Mutating a minibinder against a Poales ankyrin repeat protein

The surface this binder covers lies near the N-terminus of an ankyrin repeat protein from Poales. It is a helical patch of methionine, leucine, isoleucine and phenylalanine side chains, edged by charged residues and a loop. The binder, 94 residues long, meets it mainly with its first two helices.

Target sequence: MDKLLLRAAMLGSVRELNELAQQNTEILLGTTLRGSTCLHISSDFGHQEFSMSVLAINQSLLSSINLDGETPLIVAVRTGHVSLASAMLEMCHQLELSNMILKPDNNGDNVLHHAIRNGHSDLALKLTAVGHGLSKGVNKYNESPLYIAVLSGLNDVSEKLLEILISSHVGINNRNALHAAVTKGNPG

Starting binder sequence: MSKKSREERKRERDLKKLEKYFDVLEKFKDKHPPFDDDDMVRVLRVLRDAVYNDEDDVEKVVNAILEALSDNEGLKKKTVDKLLSLLVKVFNEN

This is the structural model for those sequences.
Amino acid sequence: MDKLLLRAAMLGSVRELNELAQQNTEILLGTTLRGSTCLHISSDFGHQEFSMSVLAINQSLLSSINLDGETPLIVAVRTGHVSLASAMLEMCHQLELSNMILKPDNNGDNVLHHAIRNGHSDLALKLTAVGHGLSKGVNKYNESPLYIAVLSGLNDVSEKLLEILISSHVGINNRNALHAAVTKGNPG
Amino acid sequence: MSKKSREERKRERDLKKLEKYFDVLEKFKDKHPPFDDDDMVRVLRVLRDAVYNDEDDVEKVVNAILEALSDNEGLKKKTVDKLLSLLVKVFNEN
């Protein structure tokens, strides 16, 4: 990756970005040894203005992956940058890139796995509303988002995911039976 | 005095501190090939959080840097200790 671009991405300098891009916009395609683009780096640091300026120059970087299989959205989510992640999700929706939202990393962890594993409860709840397929993802270790939410003690998230699971797998009869058993405290 | 002006002065001091850390990391990378751009990103993120939070516990910051570098098996302990010495020097300058 270009030395000045690396600096601009790590420090969030839109001015330096624009100076570099005026000379050659293909500089934005450069990566670190682990395949991180300037957008991955700015997502890690939560530099929203820089990130959106990069996407205004080359929106295809939204779909880029590093050697861990991470999209910039995955990086923004696992690092807890809610405003940046929300802006990227909105852009994915407007560009009809829903498959990019669902794309897991090389461990099979999608953005919902990452939000939960890192304790980002509010972001996890937002993600359940945006991408129904996210809650169905199972990583290479056979871990669902629900499993991780239970182990992490994120009760609001686990309750929401359980509600989604019940609604997607059961008809009216099975859902009503489960609710009745829970409500009555019935062991059978 | 305006609250915005005071916040702007802190942002400027924080940015200058981060630029010092970046310069140390970049010079270190040029001399120590196993240390790469991805290591720089991970370490600077730890240092940024310390600077923004006015963290004064050097041991906490050092432990976070060690965790950030744990995935780079090519880094020898002596090399990491040298980097930490340089970064702690900058950490203590204010």

All structures and binding effects here are computed predictions, not experimental findings.

At the start, binder helix 1 lays Leu15 against target Leu11 and Phe22 against target Arg7 and Met10, while its Glu19 and Glu26 pair with target Arg7 and Lys3. On helix 2, Asp37 and Asp38 meet the loop around target Thr32, and Met40 covers target Leu6. Binder Val41 and Leu44 sit on target Met10 and Phe45, with binder Arg45 and Arg48 also reaching that ring. Each round mutates the running best, initially this design.

Leu44Glu, in the first round, appears to compromise predicted binding severely and is dropped. The glutamate lies against target Met10 and Phe45 just as the leucine does. The likely cost is chemical: a carboxylate gives up water there and finds no charged partner in return.

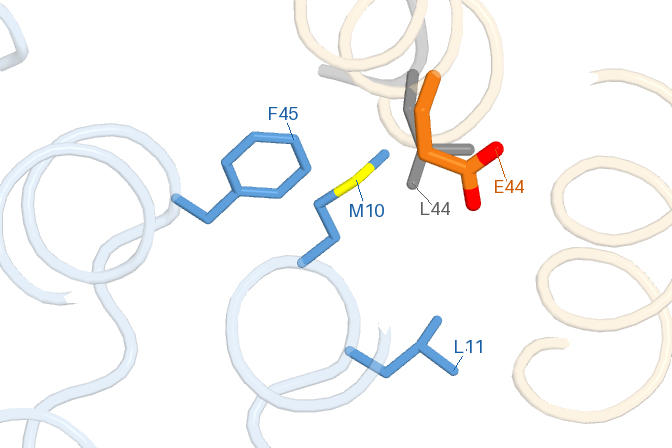
Leu44Glu beside target Met10, Leu11 and Phe45, with the old side chain gray, the new one orange and target residues blue. Only one of the repeated predictions is pictured each time, with dashes for its possible hydrogen bonds; the text goes by what most predictions agree on, which may be fewer bonds.

The computed outcome for Thr79Asp, against the running best, is a wash, and it is not kept. Neither side chain at this helix 4 position makes steady contact with the target. Binder Phe22 picks up target Leu6, to no evident benefit.

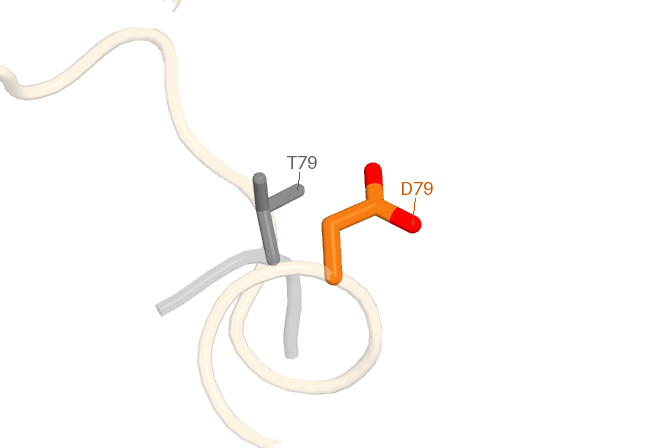
Thr79Asp, with no target residue near enough to be drawn.

Phe22Leu + Glu26Lys + Asp38Ser + Leu44Tyr presumably makes the binder far inferior to the running best in predicted binding, and is discarded. The model cannot place it reliably, so its contacts are unknown. The set alters two hydrophobic contacts, puts a positive charge where the binder paired with target Lys3, and replaces the aspartate bonded to the target loop. Any of these could contribute.

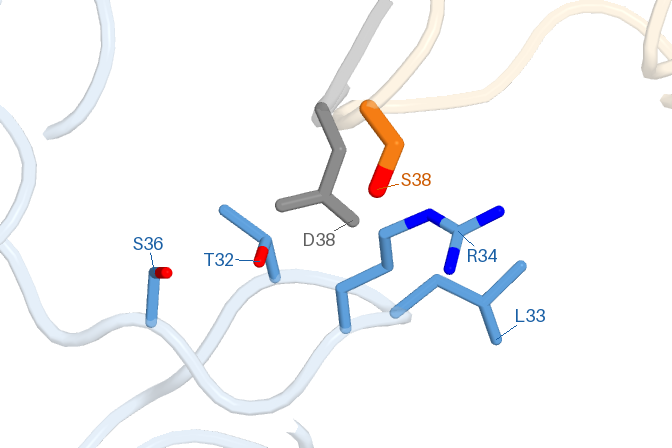
Asp38Ser with target Thr32, Leu33, Arg34 and Ser36.

After Glu19Arg + Asp23Gln + Lys29Gln + Arg45Met, predicted binding remains comparable, and the running best stands. Binder positions 19 and 45 lose their salt bridges to target Arg7 and Asp44, though the new arginine leans on target Leu11 and the methionine on target Asp44 and Phe45. Binder Gln29 gains a hydrogen bond, and binder Asp37 a salt bridge, to target Lys3, while position 23 stays out of contact. Gains and losses may simply cancel.

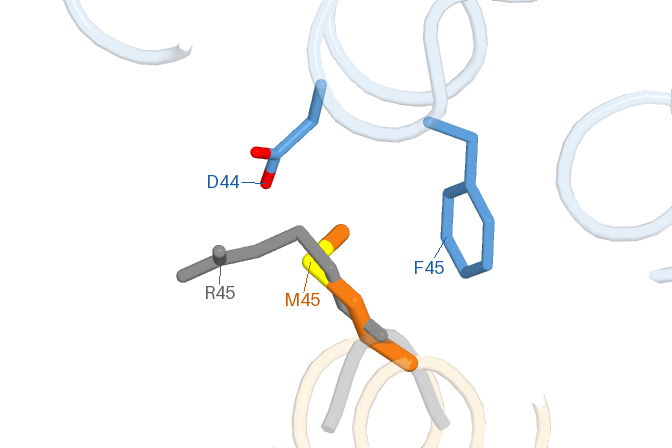
Arg45Met with target Asp44 and Phe45.

Per the run, Glu19Ile appears to weaken modelled binding and is not retained. The salt bridge to target Arg7 goes, and isoleucine only grazes that arginine and target Leu11. Binder Glu26 and Asp36 also lose their packing against target Lys3 and Leu33. Since the previous round gives up the same bridge without penalty, the trouble is plausibly that nothing compensates here.

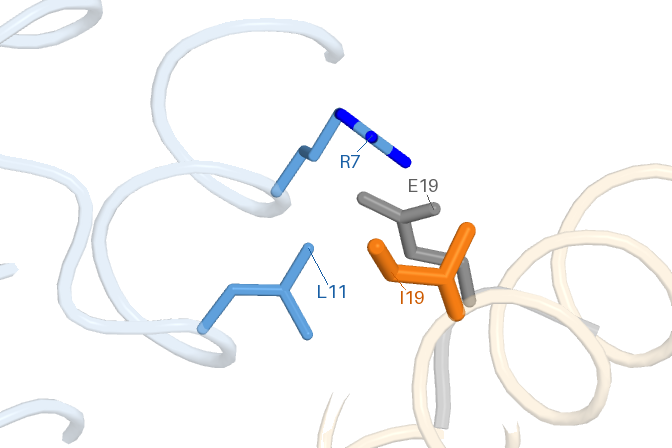
Glu19Ile with target Arg7 and Leu11.

For Asp38Gln, the predicted outcome is a heavy loss, so the aspartate stays. It hydrogen-bonds to target Thr32 and the backbone of target Arg34 and nestles against both, whereas the mutant has no dependable bound arrangement. Glutamine is longer and uncharged, which suggests that this loop needs a short carboxylate.

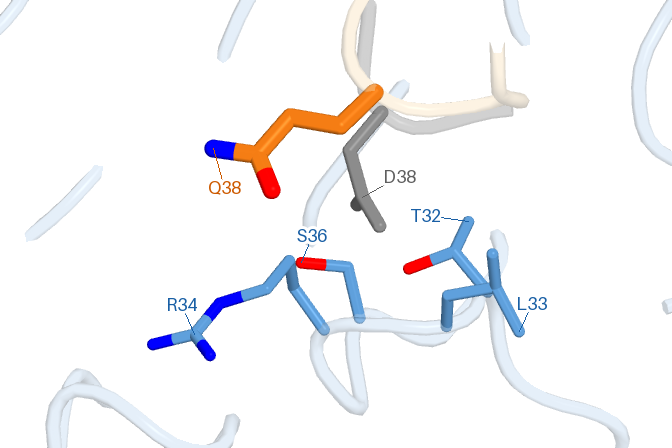
Asp38Gln with target Thr32, Leu33, Arg34 and Ser36.

In the model, Asp37Gln makes the binder superior to the running best, which it replaces. Glutamine keeps the aspartate's contacts with target Leu6 and Thr32, and also reaches target Met1, resting against it and hydrogen-bonding to its backbone. Binder Phe22 gains contact with target Leu6. The extra methylene probably supplies the reach, and a neutral amide may suit these partly nonpolar surroundings better than a charge.

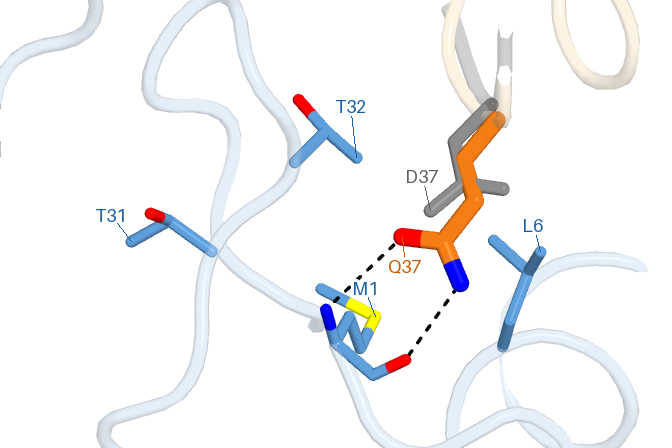
Asp37Gln with target Met1, Leu6, Thr31 and Thr32.

With Met1Ser + Arg48Gln + Glu67Lys + Phe91Trp, predicted binding improves, and all four join Gln37 in the running best. Only binder position 48 is at the interface, where glutamine, like arginine, lies against target Phe45 and hydrogen-bonds to its backbone. Binder Phe22 loses target Leu6 again. The contacts do not explain the gain, and no single mutation can be credited.

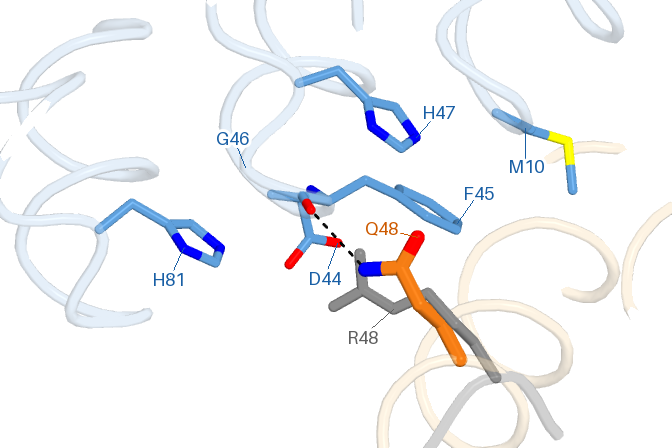
Arg48Gln with target Met10, Asp44, Phe45, Gly46, His47 and His81.

Phe22Leu alone appears to be neutral for predicted binding and is not adopted. Leucine retains the contacts with target Arg7 and Met10 and adds target Leu11, so an aromatic ring seems unnecessary. Target Arg7 trades its salt bridge with binder Glu19 for bridges to binder Asp23 and Glu26, implying some freedom in which acid serves it.

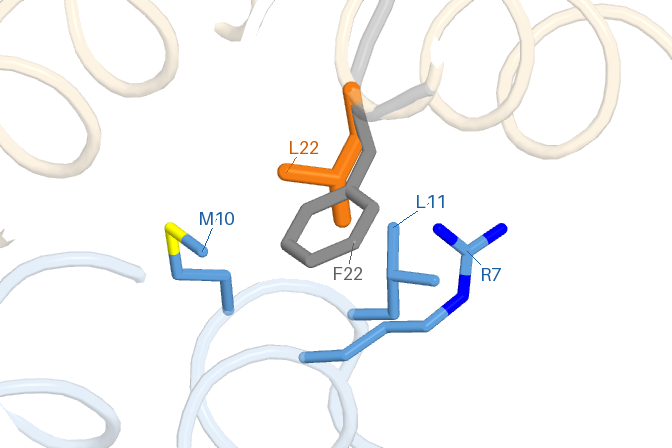
Phe22Leu with target Arg7, Met10 and Leu11.

The modelled result for Tyr52Phe is no real change, and the tyrosine remains. It only brushes target His47, and without the hydroxyl even that contact fades. So marginal an interaction probably contributes little.

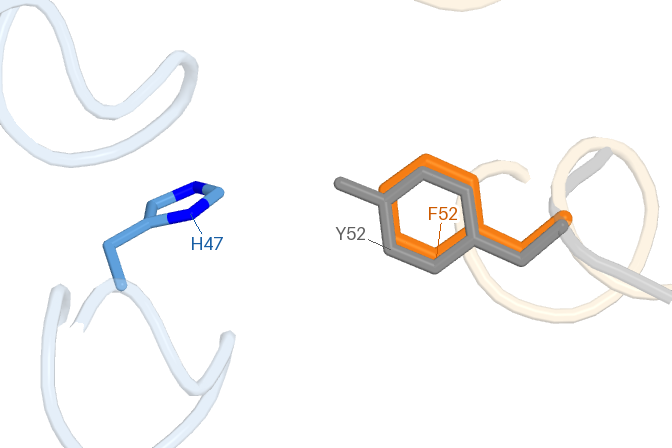
Tyr52Phe with target His47.

Glu26Leu + Asp36Asn + Tyr52Gln + Ala64Glu presumably leaves the binder on par with the running best in computed binding, and is set aside. Binder positions 26 and 52 lose their faint contacts with target Lys3 and His47, position 36 loosens against target Leu33, and position 64 is out of contact either way. These look like peripheral sites.

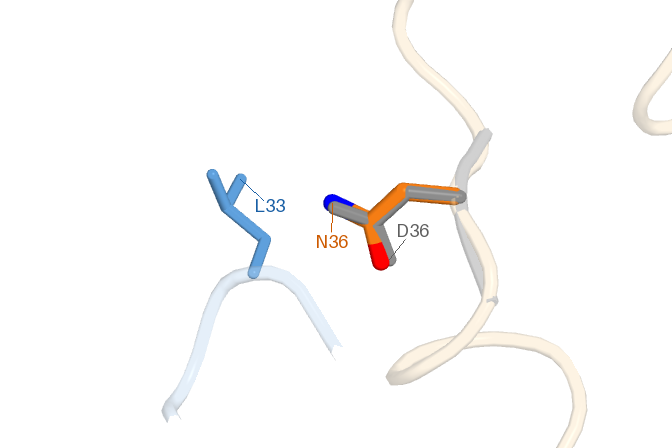
Asp36Asn with target Leu33.

After Leu18Phe + Asp38Pro + Arg45Ile + Gln48Arg, predicted binding deteriorates sharply, with no trustworthy complex, and the set is dropped. Proline cannot reproduce the side-chain hydrogen bonds of binder Asp38, which in the running best also reach the backbone of target Leu33. Isoleucine cannot pair with target Asp44 as binder Arg45 does. Both are likelier culprits than position 18, which only skims target Leu11, or the restored Arg48, but neither is isolated.

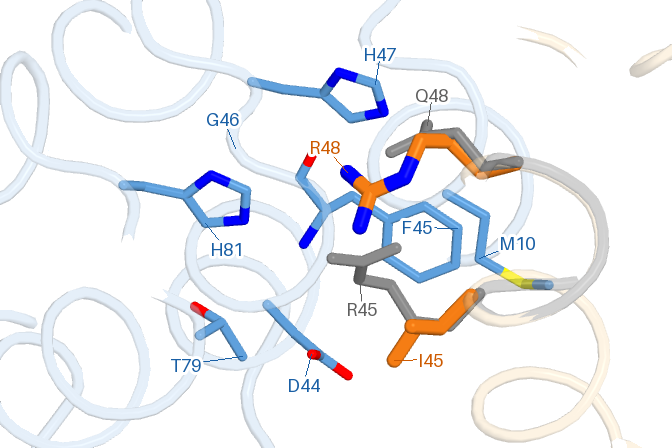
Gln48Arg and Arg45Ile, laid onto the earlier design's pose, with target Met10, Asp44, Phe45, Gly46, His47, Thr79 and His81.

Per the run, Tyr52Trp appears to leave predicted binding where it is, and is not carried forward. The larger ring adds a glancing contact with target Phe45 to the one with target His47. This position seems too far out for extra bulk to matter.

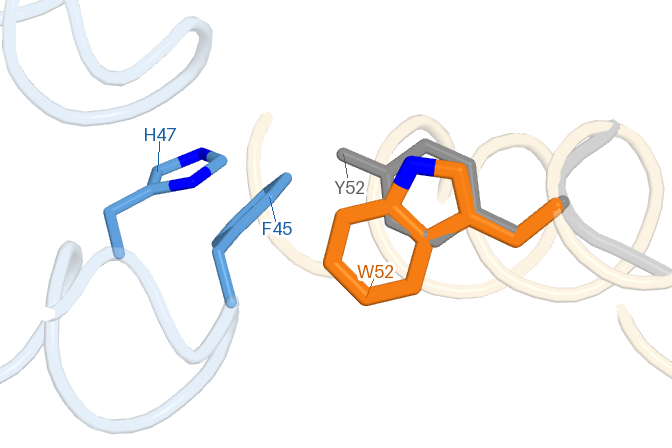
Tyr52Trp with target Phe45 and His47.

The computed outcome for Glu26Lys + Asp36Asn + Val41Gln + Gln48Asn is a large loss, and the running best is unchanged. No reliable placement emerges. Binder Val41 normally sits among target Met10, Ile41 and Phe45, where a polar amide would be a poor match. That is a suspicion only, since the shorter Asn48 might miss the target Phe45 backbone and binder Lys26 might repel target Lys3. Asp36Asn is tolerated in an earlier combination.

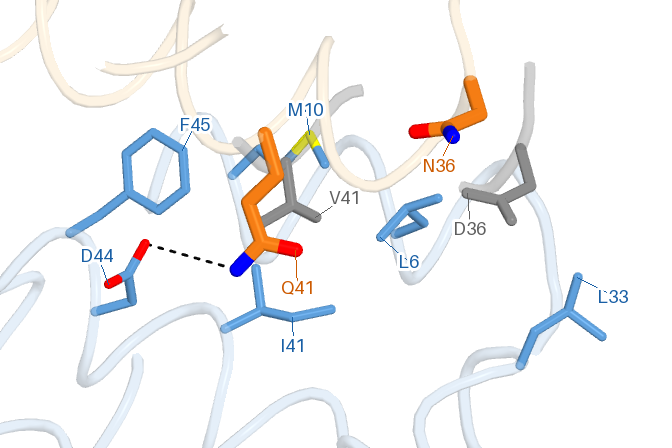
Val41Gln and Asp36Asn with target Leu6, Met10, Leu33, Ile41, Asp44 and Phe45.

Glu26Tyr + Val41Trp + Arg42Gly + Arg45Met presumably makes the binder a far poorer partner than the running best; this is the model's verdict, and the set is not kept. Its position on the target is again uncertain. Tryptophan may overfill the valine's site, and glycine may destabilize helix 2, even while removing a positive charge near target Arg34. Binder positions 26 and 45 accept changes in other rounds, which makes them weaker suspects.

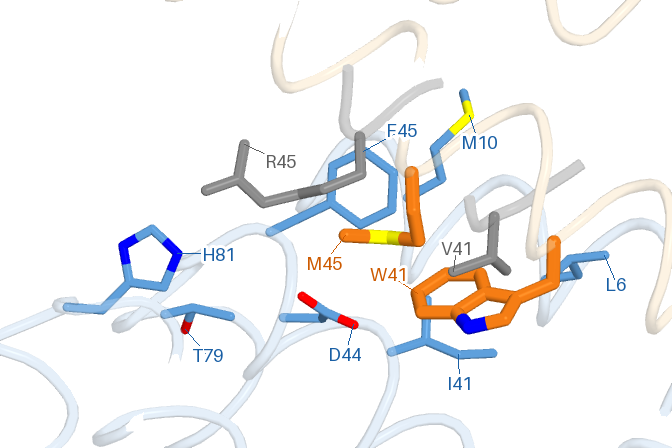
Val41Trp and Arg45Met with target Leu6, Met10, Ile41, Asp44, Phe45, Thr79 and His81.

With Leu15Phe + Asp38Asn + Met40Glu + Leu44Met, modelled binding falls steeply, and the variant is discarded. Binder Phe15 adds target Ser13 to its Leu11 contact, and binder Met44 keeps target Met10 and Phe45. However, asparagine at 38 loses the loop hydrogen bonds and merely rests on target Arg34, while binder Gln37 no longer lies against target Met1. Position 40 swaps a nonpolar contact with target Leu6 for a carboxylate against target Met10. The changes at 38 and 40 could each be costly.

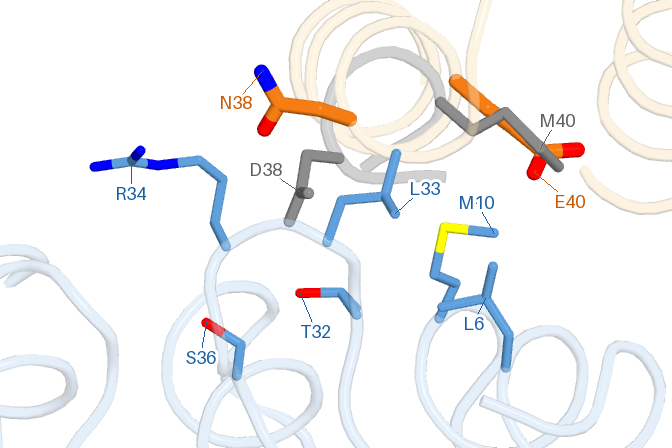
Asp38Asn and Met40Glu with target Leu6, Met10, Thr32, Leu33, Arg34 and Ser36.

Asp36Glu + Asp38Glu + Val41Ser + Leu44Phe appears to compromise predicted binding badly and is also left behind. Both new glutamates lose touch with the target loop, serine scarcely reaches target Met10 and Phe45, and binder Gln37 lets go of target Met1. Binder Glu19 cedes target Arg7 to binder Asp23 and shifts toward target Leu11 and the like-charged target Glu16. Phenylalanine at 44 adds target Leu11 to the leucine's contacts, apparently too little to offset the rest.

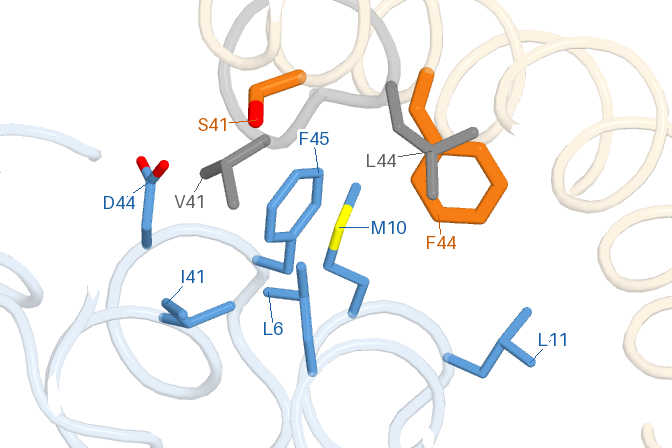
Leu44Phe and Val41Ser with target Leu6, Met10, Leu11, Ile41, Asp44 and Phe45.

For Asp38Glu + Arg42Leu + Leu44Tyr + Arg45His, the predicted outcome is a large loss, and the running best holds. Glutamate hydrogen-bonds to target Thr32 and Ser36 but misses the loop backbone, so charge alone may not suffice at 38. Leucine removes the like charge beside target Arg34, tyrosine adds target Leu11, and histidine keeps a hydrogen bond to target Asp44 without the salt bridge. Binder Leu15 and Asp36 lose their contacts, and binder Gln48 its hydrogen bond, suggesting a wider disturbance that cannot be pinned on one mutation.

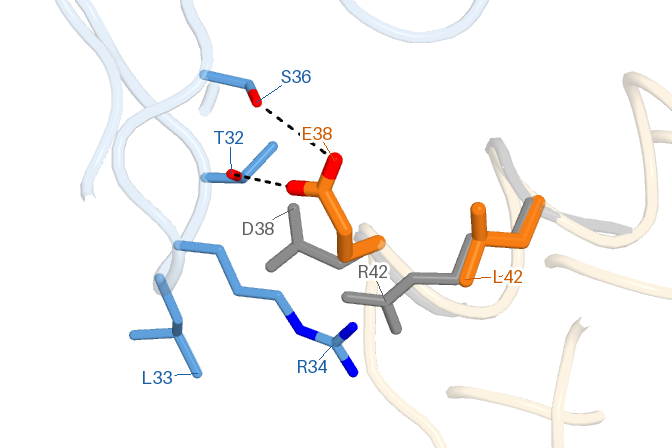
Asp38Glu and Arg42Leu with target Thr32, Leu33, Arg34 and Ser36.

The best design overall carries Met1Ser + Asp37Gln + Arg48Gln + Glu67Lys + Phe91Trp. Its predicted binding is far better than that of the start, and its interface is modelled with confidence.

Final binder sequence: SSKKSREERKRERDLKKLEKYFDVLEKFKDKHPPFDQDDMVRVLRVLQDAVYNDEDDVEKVVNAILKALSDNEGLKKKTVDKLLSLLVKVWNEN

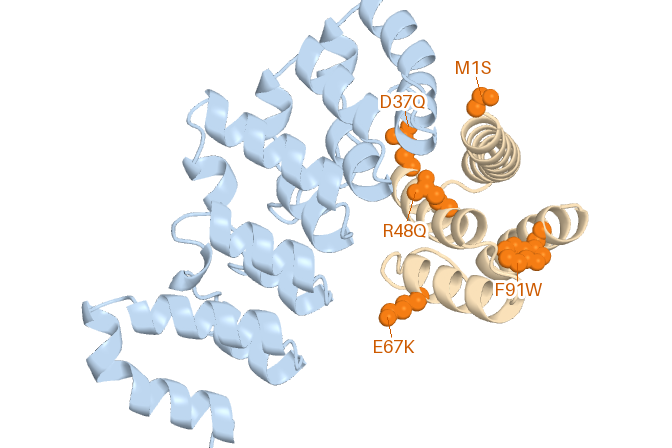
The final complex, with the target pale blue, the binder pale orange and side chains that differ from the start as orange spheres.

The predictions favor a binder whose second helix covers the hydrophobic patch and grips the adjacent loop. They favor aspartate at binder position 38, bonded to target Thr32 and the Leu33 and Arg34 backbone; every variant replacing it fares far worse, though only glutamine is tried alone. Next door, glutamine at 37 is preferred to aspartate and reaches target Met1. Over target Leu6, Met10, Ile41 and Phe45, the favored binder side chains are nonpolar and moderate in size: Met40, Val41 and Leu44, with the evidence at 40 and 41 coming only from combinations.

The rim is more forgiving. Binder position 22 takes phenylalanine or leucine, glutamine or arginine at 48 can bond to the target Phe45 backbone, and Arg45 pairs with target Asp44 but seems replaceable. An acid near target Arg7 looks worth keeping unless other contacts compensate, while position 52 seems largely indifferent. What the predictions argue against is a charge on the hydrophobic patch, any change in length or charge at 38, and probably a polar or very bulky residue at 41.